Engineer: A tryptophan stands out at this site, on a helix of the target, an alpha-amylase from Chitinophagaceae, perhaps only one domain of it. Here are the two chains.

Target: MSTEFSTVAWAKDATMYEVNIRQYTQEGTFKAFAKHLPRLKEMGVTLLWLMPITPISKKVRQGTLGSYYASSSYTSINPEFGTLDDFKQLVTEAHQLGFKIIIDWVANHTGWDHHWTIEHPDWMMKDEAGNFTEKNGWHDVIDLNFDVPQMRTALIDAMRFWVTECDIDGFRCDMAHLVPPPSF

Starting binder: GALRVTILPVRPDGRRPVLPFITADDGDGRYGPFVVLRDPDDPNRLYIYLSVPVSDDDPDAYRLAPLAPYDPFRDDPDEVARTVAARAEAVRAR

Modelled complex:
Amino acid sequence: MSTEFSTVAWAKDATMYEVNIRQYTQEGTFKAFAKHLPRLKEMGVTLLWLMPITPISKKVRQGTLGSYYASSSYTSINPEFGTLDDFKQLVTEAHQLGFKIIIDWVANHTGWDHHWTIEHPDWMMKDEAGNFTEKNGWHDVIDLNFDVPQMRTALIDAMRFWVTECDIDGFRCDMAHLVPPPSF
Amino acid sequence: GALRVTILPVRPDGRRPVLPFITADDGDGRYGPFVVLRDPDDPNRLYIYLSVPVSDDDPDAYRLAPLAPYDPFRDDPDEVARTVAARAEAVRAR
Repeated sequence: MSTEFSTVAWAKDATMYEVNIRQYTQEGTFKAFAKHLPRLKEMGVTLLWLMPITPISKKVRQGTLGSYYASSSYTSINPEFGTLDDFKQLVTEAHQLGFKIIIDWVANHTGWDHHWTIEHPDWMMKDEAGNFTEKNGWHDVIDLNFDVPQMRTALIDAMRFWVTECDIDGFRCDMAHLVPPPSF
Repeated sequence: GALRVTILPVRPDGRRPVLPFITADDGDGRYGPFVVLRDPDDPNRLYIYLSVPVSDDDPDAYRLAPLAPYDPFRDDPDEVARTVAARAEAVRAR
């Protein structure tokens, strides 16, 4: 099998940098992070990978701040970091400086008060007693049920939201090894 | 064990899909993360990469090793997934 294929030209020489918005600046916001874009460009960074930017579930939260990966919505912004408009502005400024930007995508699980736990409880994995469950020892999350086609469609539509609304360039697929193959 | 990769097909609805999502299973979490980028000139043509650390000196910096192109409307997702898995193993073996 040939390994030669056309790819996006800029990706061949890209340096991708992992960014934790909460920790990158004292303020922990998109606006504050954006002020560092010129310096990151001078460092030779061309692709920004943002750690999760979605809101963190409060229910069954670990610690005061919670885990970034225990989301309460796939299509909302964590208000600690700013607004959706603030994120769109960050993407615009990054693109103007020649960056590409991608976000972390957590497909395996949600936090305990993700709106799907109410709207679509059948999209969540449940134990034999009918309680929401997870299989990896992470008590602040609930695993998604990948046997439900409507859930898979909703997850893909959520990915589409970030591309169409915010003009992001792609995704980093978090914990892909934990997502079970669908049983079609 | 061998790396197993699944690419979930996007439901056809008269719109072209933007990004599929990729699963992988080798039982120990050693593969990944995968990066999926969109073609700037064709919003439904995608490129799948393995992120590879640049050096021990900067734990936040990665380069991208290309694995496969993917067109959700033309390509068989199972065939692309097999290509992705084989190439990811080859990249890691180096």

Which residues surround that tryptophan?

Analyst: It is the target's Trp10, and the binder's Leu37 rests on it. Nearby are the target's Phe5, Met16, Trp49, Phe146, Ile156, Met159 and Phe171, a largely nonpolar surface with charges such as Asp167 and Arg172 among them. The binder lays strands and loops across it. Both the structures and the verdicts on binding come from computation; nothing here has been measured.

Engineer: Take L19F, in a binder loop. Compared with the parent, does it improve binding?

Analyst: Yes, binding is predicted to improve. Leu19 sits against the target's Met159 and Phe171. Phe19 keeps both and adds Val163 and Gly170, while the binder's Pro17 also reaches Val163. The larger aromatic ring probably covers more of this nonpolar patch. L19F joins the parent.

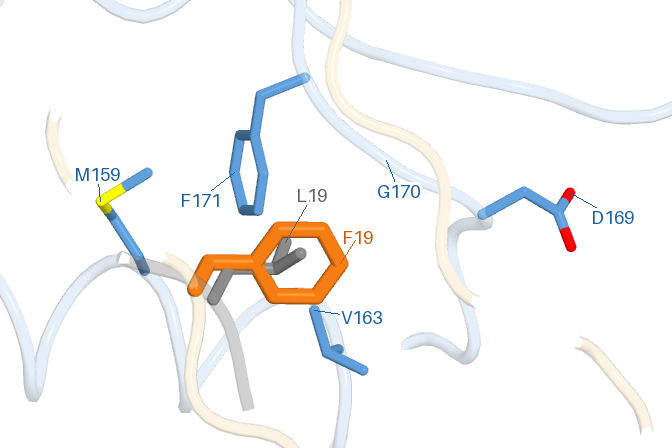
L19F with target residues Met159, Val163, Asp169, Gly170 and Phe171; the old side chain is gray, the new one orange and the target's residues blue. Throughout, dashed lines are the polar contacts of just the one model drawn; the description keeps to bonds found in a majority of the models.

Engineer: Next is L8Y + D60H, both in loops. Gain, loss or neutral?

Analyst: A predicted gain. Leu8 touches the target's Phe146, Pro182 and Phe184; Tyr8 keeps Phe146 and picks up Arg152. Asp60 lies against Tyr17 and pairs with Glu18 through the backbone, leaving two acids close together. His60 keeps those contacts and adds a hydrogen bond to Glu18. Removing the acid-acid clash is a likely help, but the two changes can't be separated. Both are carried forward.

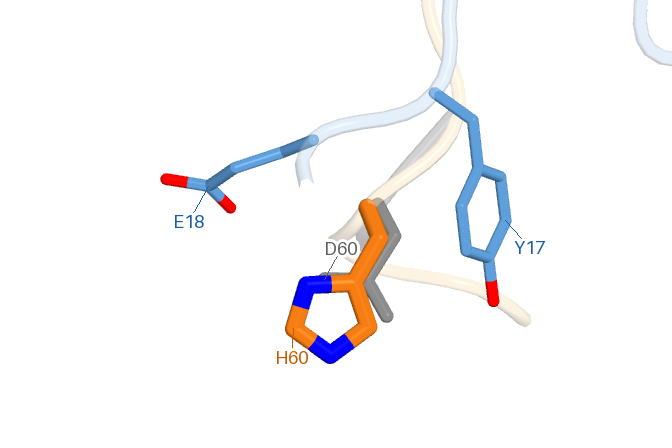
D60H with target residues Tyr17 and Glu18.

Engineer: Does F19I + E79I cost us anything? Position 79 is on the helix.

Analyst: Yes, some binding is expected to be lost. Ile19 still meets the target's Met159, Val163 and Phe171 but gives up Gly170. Residue 79 has no steady contact with the target before or after. Elsewhere, the binder's Tyr47 loses Phe5. The smaller side chain at 19 may cover the patch less well, though the pairing leaves that unproven. The parent stays.

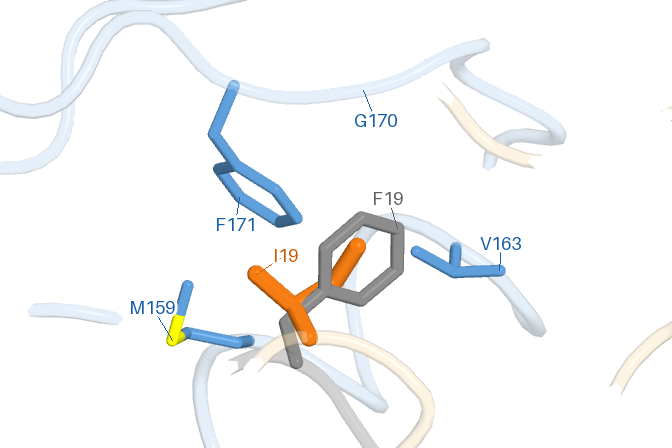
F19I with target residues Met159, Val163, Gly170 and Phe171.

Engineer: Y31F removes a hydroxyl in a loop. Does the variant bind more tightly or more loosely than the parent?

Analyst: Neither; it is predicted to bind about as well. Tyr31 has no steady contact with the target, and Phe31 only grazes Met175. A residue this far from the action probably has little to give or lose. The parent is unchanged.

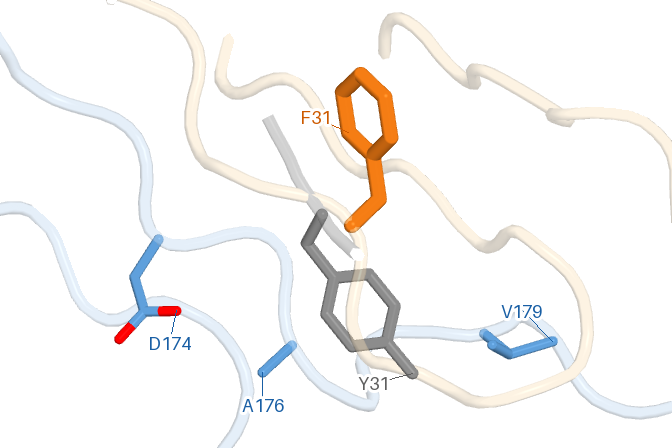
Y31F with target residues Asp174, Ala176 and Val179.

Engineer: Should I expect a boost from V10I + F34L, one in a loop and one in a strand?

Analyst: No, the prediction is no real change. Ile10 rests on the target's Ile156 just as Val10 does. Position 34 pairs with Cys173 backbone to backbone, with Phe or with Leu. Both swaps trade one nonpolar side chain for another, which fits the flat result. Neither is kept.

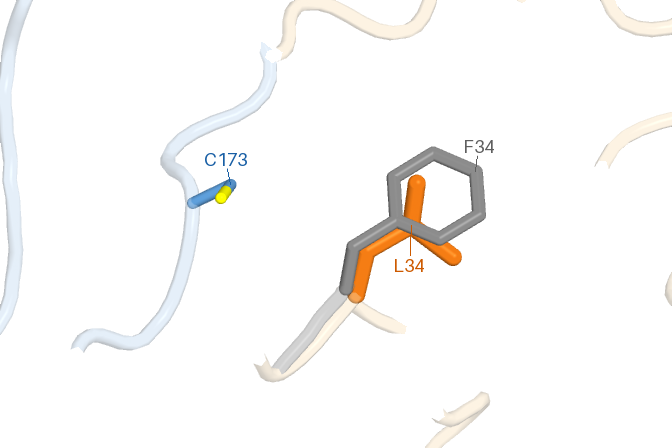
F34L with target residue Cys173.

Engineer: What is the outlook for complex formation with Y8L + F21H + A68E? Positions 8 and 21 are in loops, 68 in a strand.

Analyst: It is predicted to be disfavoured. Leu8 holds on to the target's Phe146 and Arg152. Phe21 sits among Ala107, Phe146, Leu155, Ile156 and Met159; His21 keeps only the first two. Residue 68 merely brushes Phe5 either way. A more polar ring among nonpolar neighbours is a plausible cause, but three changes came together. The parent stands.

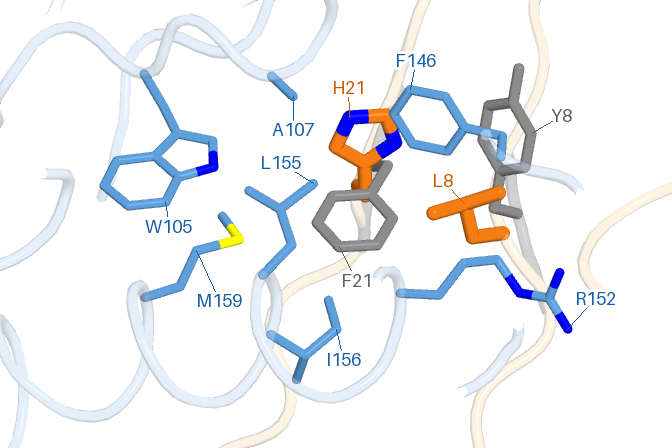
F21H and Y8L with target residues Trp105, Ala107, Phe146, Arg152, Leu155, Ile156 and Met159.

Engineer: And Y62E + A68L, both in a strand: is binding improved over the parent?

Analyst: No, it is predicted to fall sharply. Glu62 keeps the backbone pairing with the target's Met16 and still lies against Met16 and Trp49. Leu68 loses the faint touch on Phe5. Further off, the binder's Arg15 loses its salt bridge with Asp157, and Asp58 loses its hydrogen bond and packing with Tyr17. A charge replacing an aromatic ring beside Met16 and Trp49 is the likelier culprit, though not an isolated one. The parent remains.

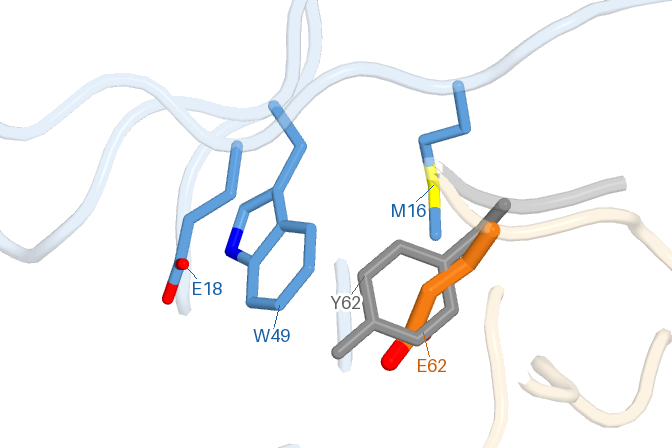
Y62E with target residues Met16, Glu18 and Trp49.

Engineer: How would you label D28E + L67N, a loop change and a strand change?

Analyst: Loss, by prediction. Asp28 has no steady contact, and Glu28 just touches the target's His177. Leu67 grazes Phe5, a touch Asn67 gives up. Such small differences don't really explain the decline. Neither change is adopted.

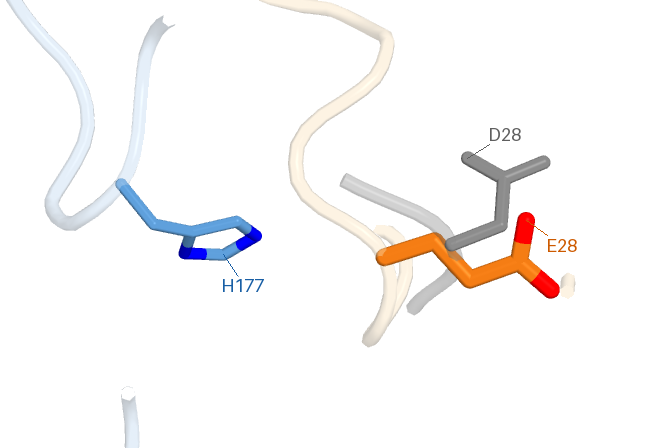
D28E with target residue His177, the old binder laid onto the new pose.

Engineer: Is there a cost to V35K + L64A, on two strands?

Analyst: Yes, a large predicted loss. Val35 nestles against the target's Met16 and Ile102. Lys35 keeps both and reaches Trp49 and Arg172, but that sets two positive charges side by side. Leu64 leans on Met16, whereas Ala64 turns to Ala14, with a backbone hydrogen bond. The binder's Tyr8 also loses Phe146, and Tyr49 its hydrogen bond to Thr7. Charge repulsion at 35 is a reasonable suspect, but the smaller residue at 64 could contribute. The parent holds.

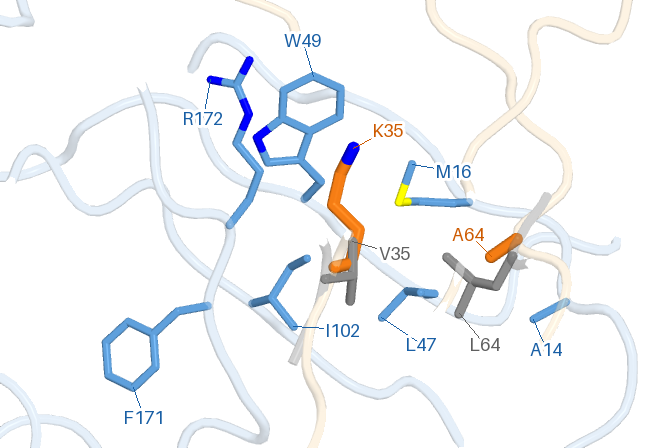
V35K and L64A with target residues Ala14, Met16, Leu47, Trp49, Ile102, Phe171 and Arg172.

Engineer: Y47R + P69L is also on strands. Tighter or looser than the parent?

Analyst: About the same, according to the prediction. Tyr47 packs against the target's Phe5, Thr7 and Val8; Arg47 only skims Phe5 and Trp10. Leu69 stays on Phe5, as Pro69 does. The binder's Tyr49 gains Phe5 but loses its hydrogen bond to Thr7. That gain may offset part of what Tyr47 gives up. The parent is kept.

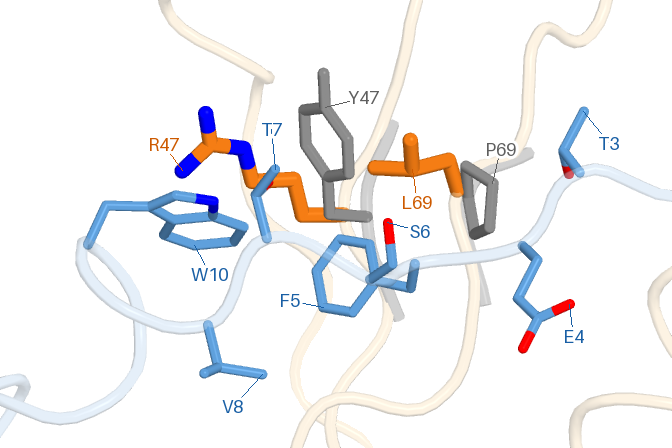
Y47R and P69L with target residues Thr3, Glu4, Phe5, Ser6, Thr7, Val8 and Trp10.

Engineer: L37F + Y47W puts larger aromatics on two strands, one of them over Trp10. Should I expect a boost?

Analyst: No, expect a decline. Phe37 stays on the target's Trp10 and adds Leu47 and Ile102. Trp47 keeps Thr7 and Val8 but drops Phe5. The binder's Asp13 even gains a salt bridge with Arg160. On balance the contacts look no poorer, so they don't account for the predicted loss. The parent stays.

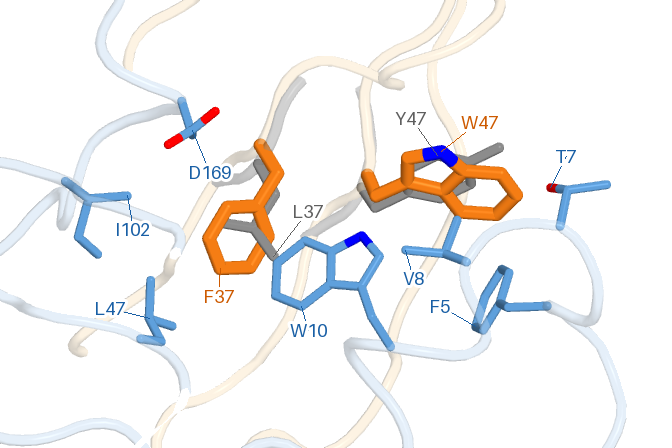
L37F and Y47W with target residues Phe5, Thr7, Val8, Trp10, Leu47, Ile102 and Asp169.

Engineer: What about complex formation with F21K alone?

Analyst: Predicted to be disfavoured. Lys21 keeps the target's Ala107 and Phe146 but loses Leu155, Ile156 and Met159, and the binder's Arg15 loses its salt bridge with Asp157. With a single change, the loss belongs to position 21: a charged side chain probably suits this nonpolar pocket poorly. Phe21 remains.

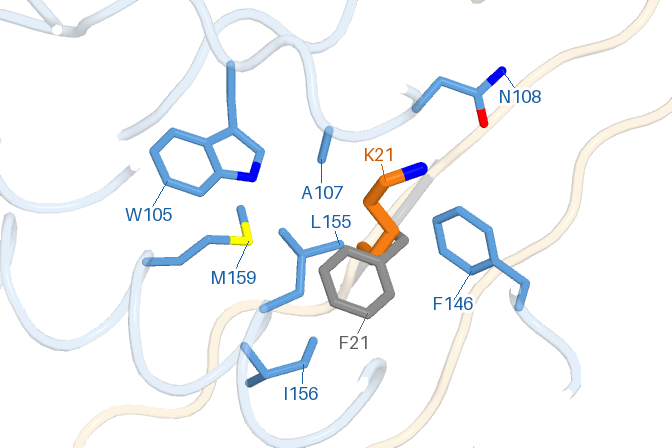
F21K with target residues Trp105, Ala107, Asn108, Phe146, Leu155, Ile156 and Met159.

Engineer: Does F21M + A68Q improve on the parent?

Analyst: No, binding is predicted to be on a par. Met21 touches the target's Phe146, Arg152 and Leu155, giving up Ala107, Ile156 and Met159. Gln68 brushes Phe5 as Ala68 does. Met is still nonpolar, which may be why the pocket tolerates it. The parent is unchanged.

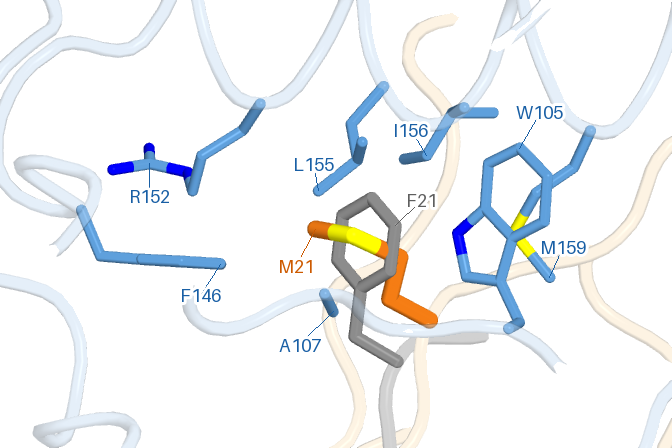
F21M with target residues Trp105, Ala107, Phe146, Arg152, Leu155, Ile156 and Met159.

Engineer: F21I + T23I pairs the loop position with one on a neighbouring strand. Gain, loss or neutral?

Analyst: Gain, by prediction. Ile21 meets the target's Phe146, Arg152, Leu155 and Ile156. Thr23 touches Met175, while Ile23 turns to Ala107, Asn108 and Phe146, taking over the Ala107 contact that Phe21 had. Two nonpolar side chains now share the pocket, a likely advantage, though the credit can't be divided. Both enter the parent.

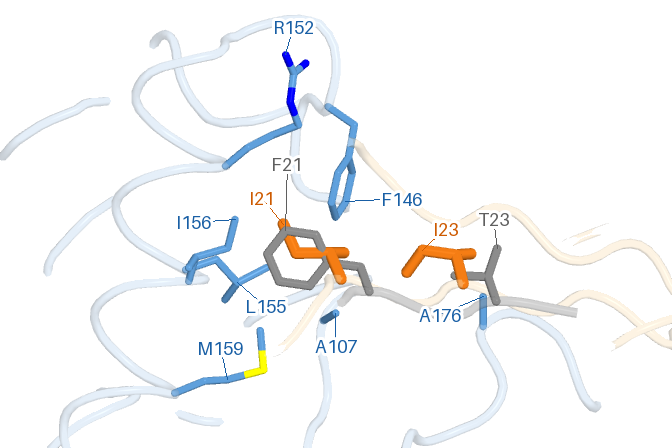
F21I and T23I with target residues Ala107, Phe146, Arg152, Leu155, Ile156, Met159 and Ala176.

Engineer: Would I21D + R38N cost binding? Position 38 is on a strand.

Analyst: Yes, a great deal, by prediction, and the binder's pose shifts. Asp21 has no steady contact left. Arg38 has a salt bridge with the target's Asp167, a side-chain hydrogen bond to the backbone of Ile168 and a backbone pairing with Asp169; Asn38 merely brushes Val8. Tyr8 also leaves Phe146 and Arg152. An acid in a nonpolar pocket and a lost charge pair could each do harm, and the two aren't separated. The parent stays.

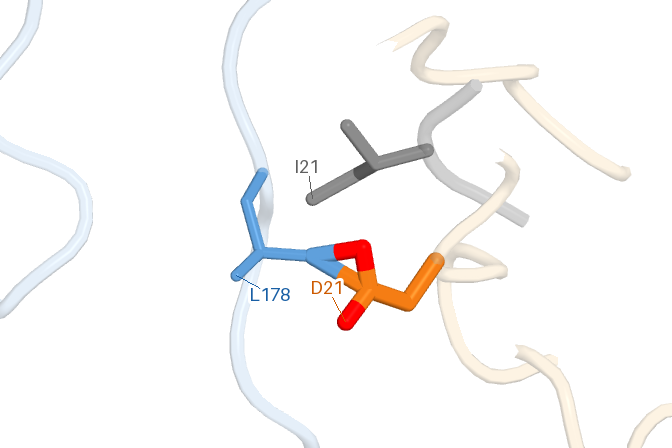
I21D with target residue Leu178, the old binder laid onto the new pose.

Engineer: Is S51F + L67Y, on two strands, tighter or looser?

Analyst: Looser, the prediction says. Ser51 grazes the target's Met16, whereas Phe51 packs against Met16, Trp49 and Arg172. Tyr67 gains a firmer hold on Phe5. The one contact lost is between the binder's Ala24 and Met175. More contact with a worse result is something this interface doesn't explain. Neither change is kept.

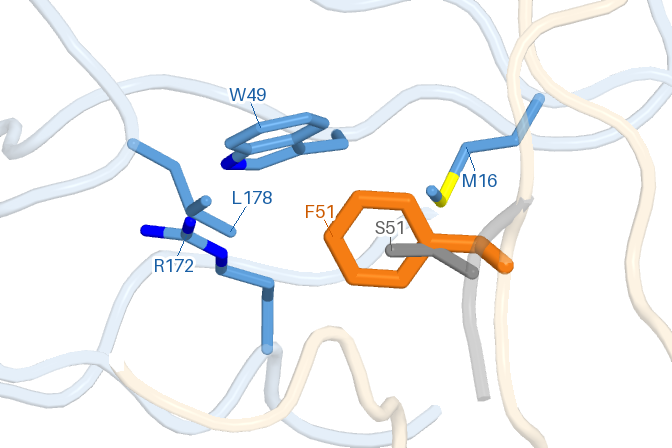
S51F with target residues Met16, Trp49, Arg172 and Leu178.

Engineer: Should R11H + R87H, in a loop and on the helix, give a boost?

Analyst: No, expect no change. His11 settles on the target's Thr153, which Arg11 only grazes. His87 drops Arg87's light touches on Ser2 and Phe5, and Ile23 loses Asn108. Small gains and losses may simply cancel. The parent stands.

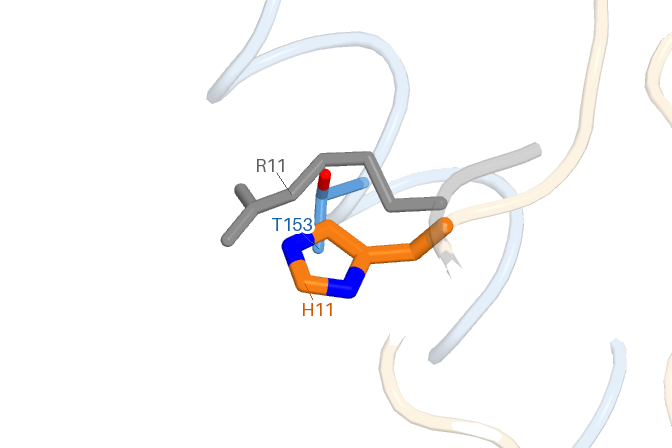
R11H with target residue Thr153.

Engineer: Predict complex formation for G27P + P33S + V36L, two loop changes and one on a strand.

Analyst: Predicted to be favoured. Residue 27 shifts from a faint touch on the target's His177 to one on Leu178. Pro33 packs on Arg172 and Met175; Ser33 loses Met175 but gains a hydrogen bond to Arg172. Leu36 keeps the backbone pairing with Phe171 and adds Cys173. The polar contact and the larger nonpolar side chain may both help, but nothing isolates either. All three are carried forward.

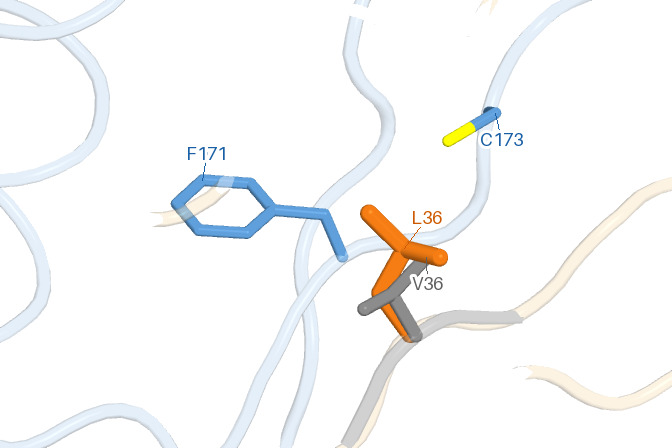
V36L with target residues Phe171 and Cys173.

Engineer: Which design is the overall best?

Analyst: This last parent, predicted to bind far better than the start. It carries L8Y, L19F, F21I, T23I, G27P, P33S, V36L and D60H.

Final binder: GALRVTIYPVRPDGRRPVFPIIIADDPDGRYGSFVLLRDPDDPNRLYIYLSVPVSDDDPHAYRLAPLAPYDPFRDDPDEVARTVAARAEAVRAR

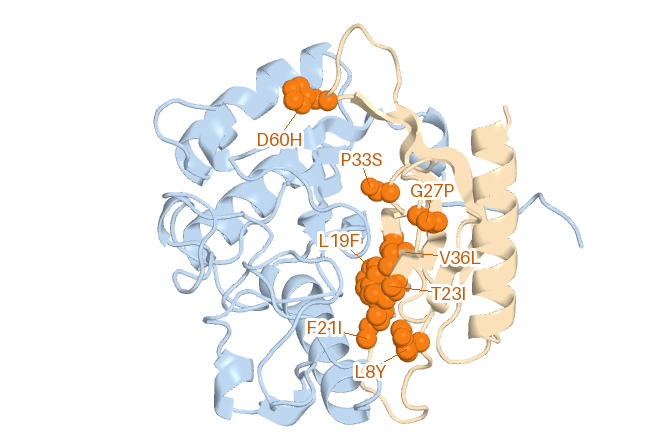
The whole final complex, target pale blue and binder pale orange, with the side chains that differ from the start as orange spheres.

Engineer: What does this target want from a binder?

Analyst: The predictions favor nonpolar side chains where the target is nonpolar. At 19, Phe does better than Leu against Met159 and Phe171, and Ile fell short in a paired variant. At 21, Phe, Met and Ile are all workable, with Ile seen at its best beside Ile23. Lys loses there on its own, and His and Asp appear only in losing combinations, so polar or charged groups are best avoided.

On the strands, the predictions favor keeping Tyr62 by Met16 and Trp49, Val35 near Arg172, and Arg38 for its salt bridge with Asp167. Each rests on one paired variant with a large loss, so the lesson is probable, not settled. His60 beside Glu18, Ser33 by Arg172 and Leu36 by Cys173 came in winning combinations and deserve similar caution.

Positions 10, 31 and 34 look tolerant of close substitutes, and 47 accepts even Arg in one pairing. Finally, added bulk is no guarantee: the variants with Phe37 and Phe51 gain contacts there, yet are predicted to bind worse.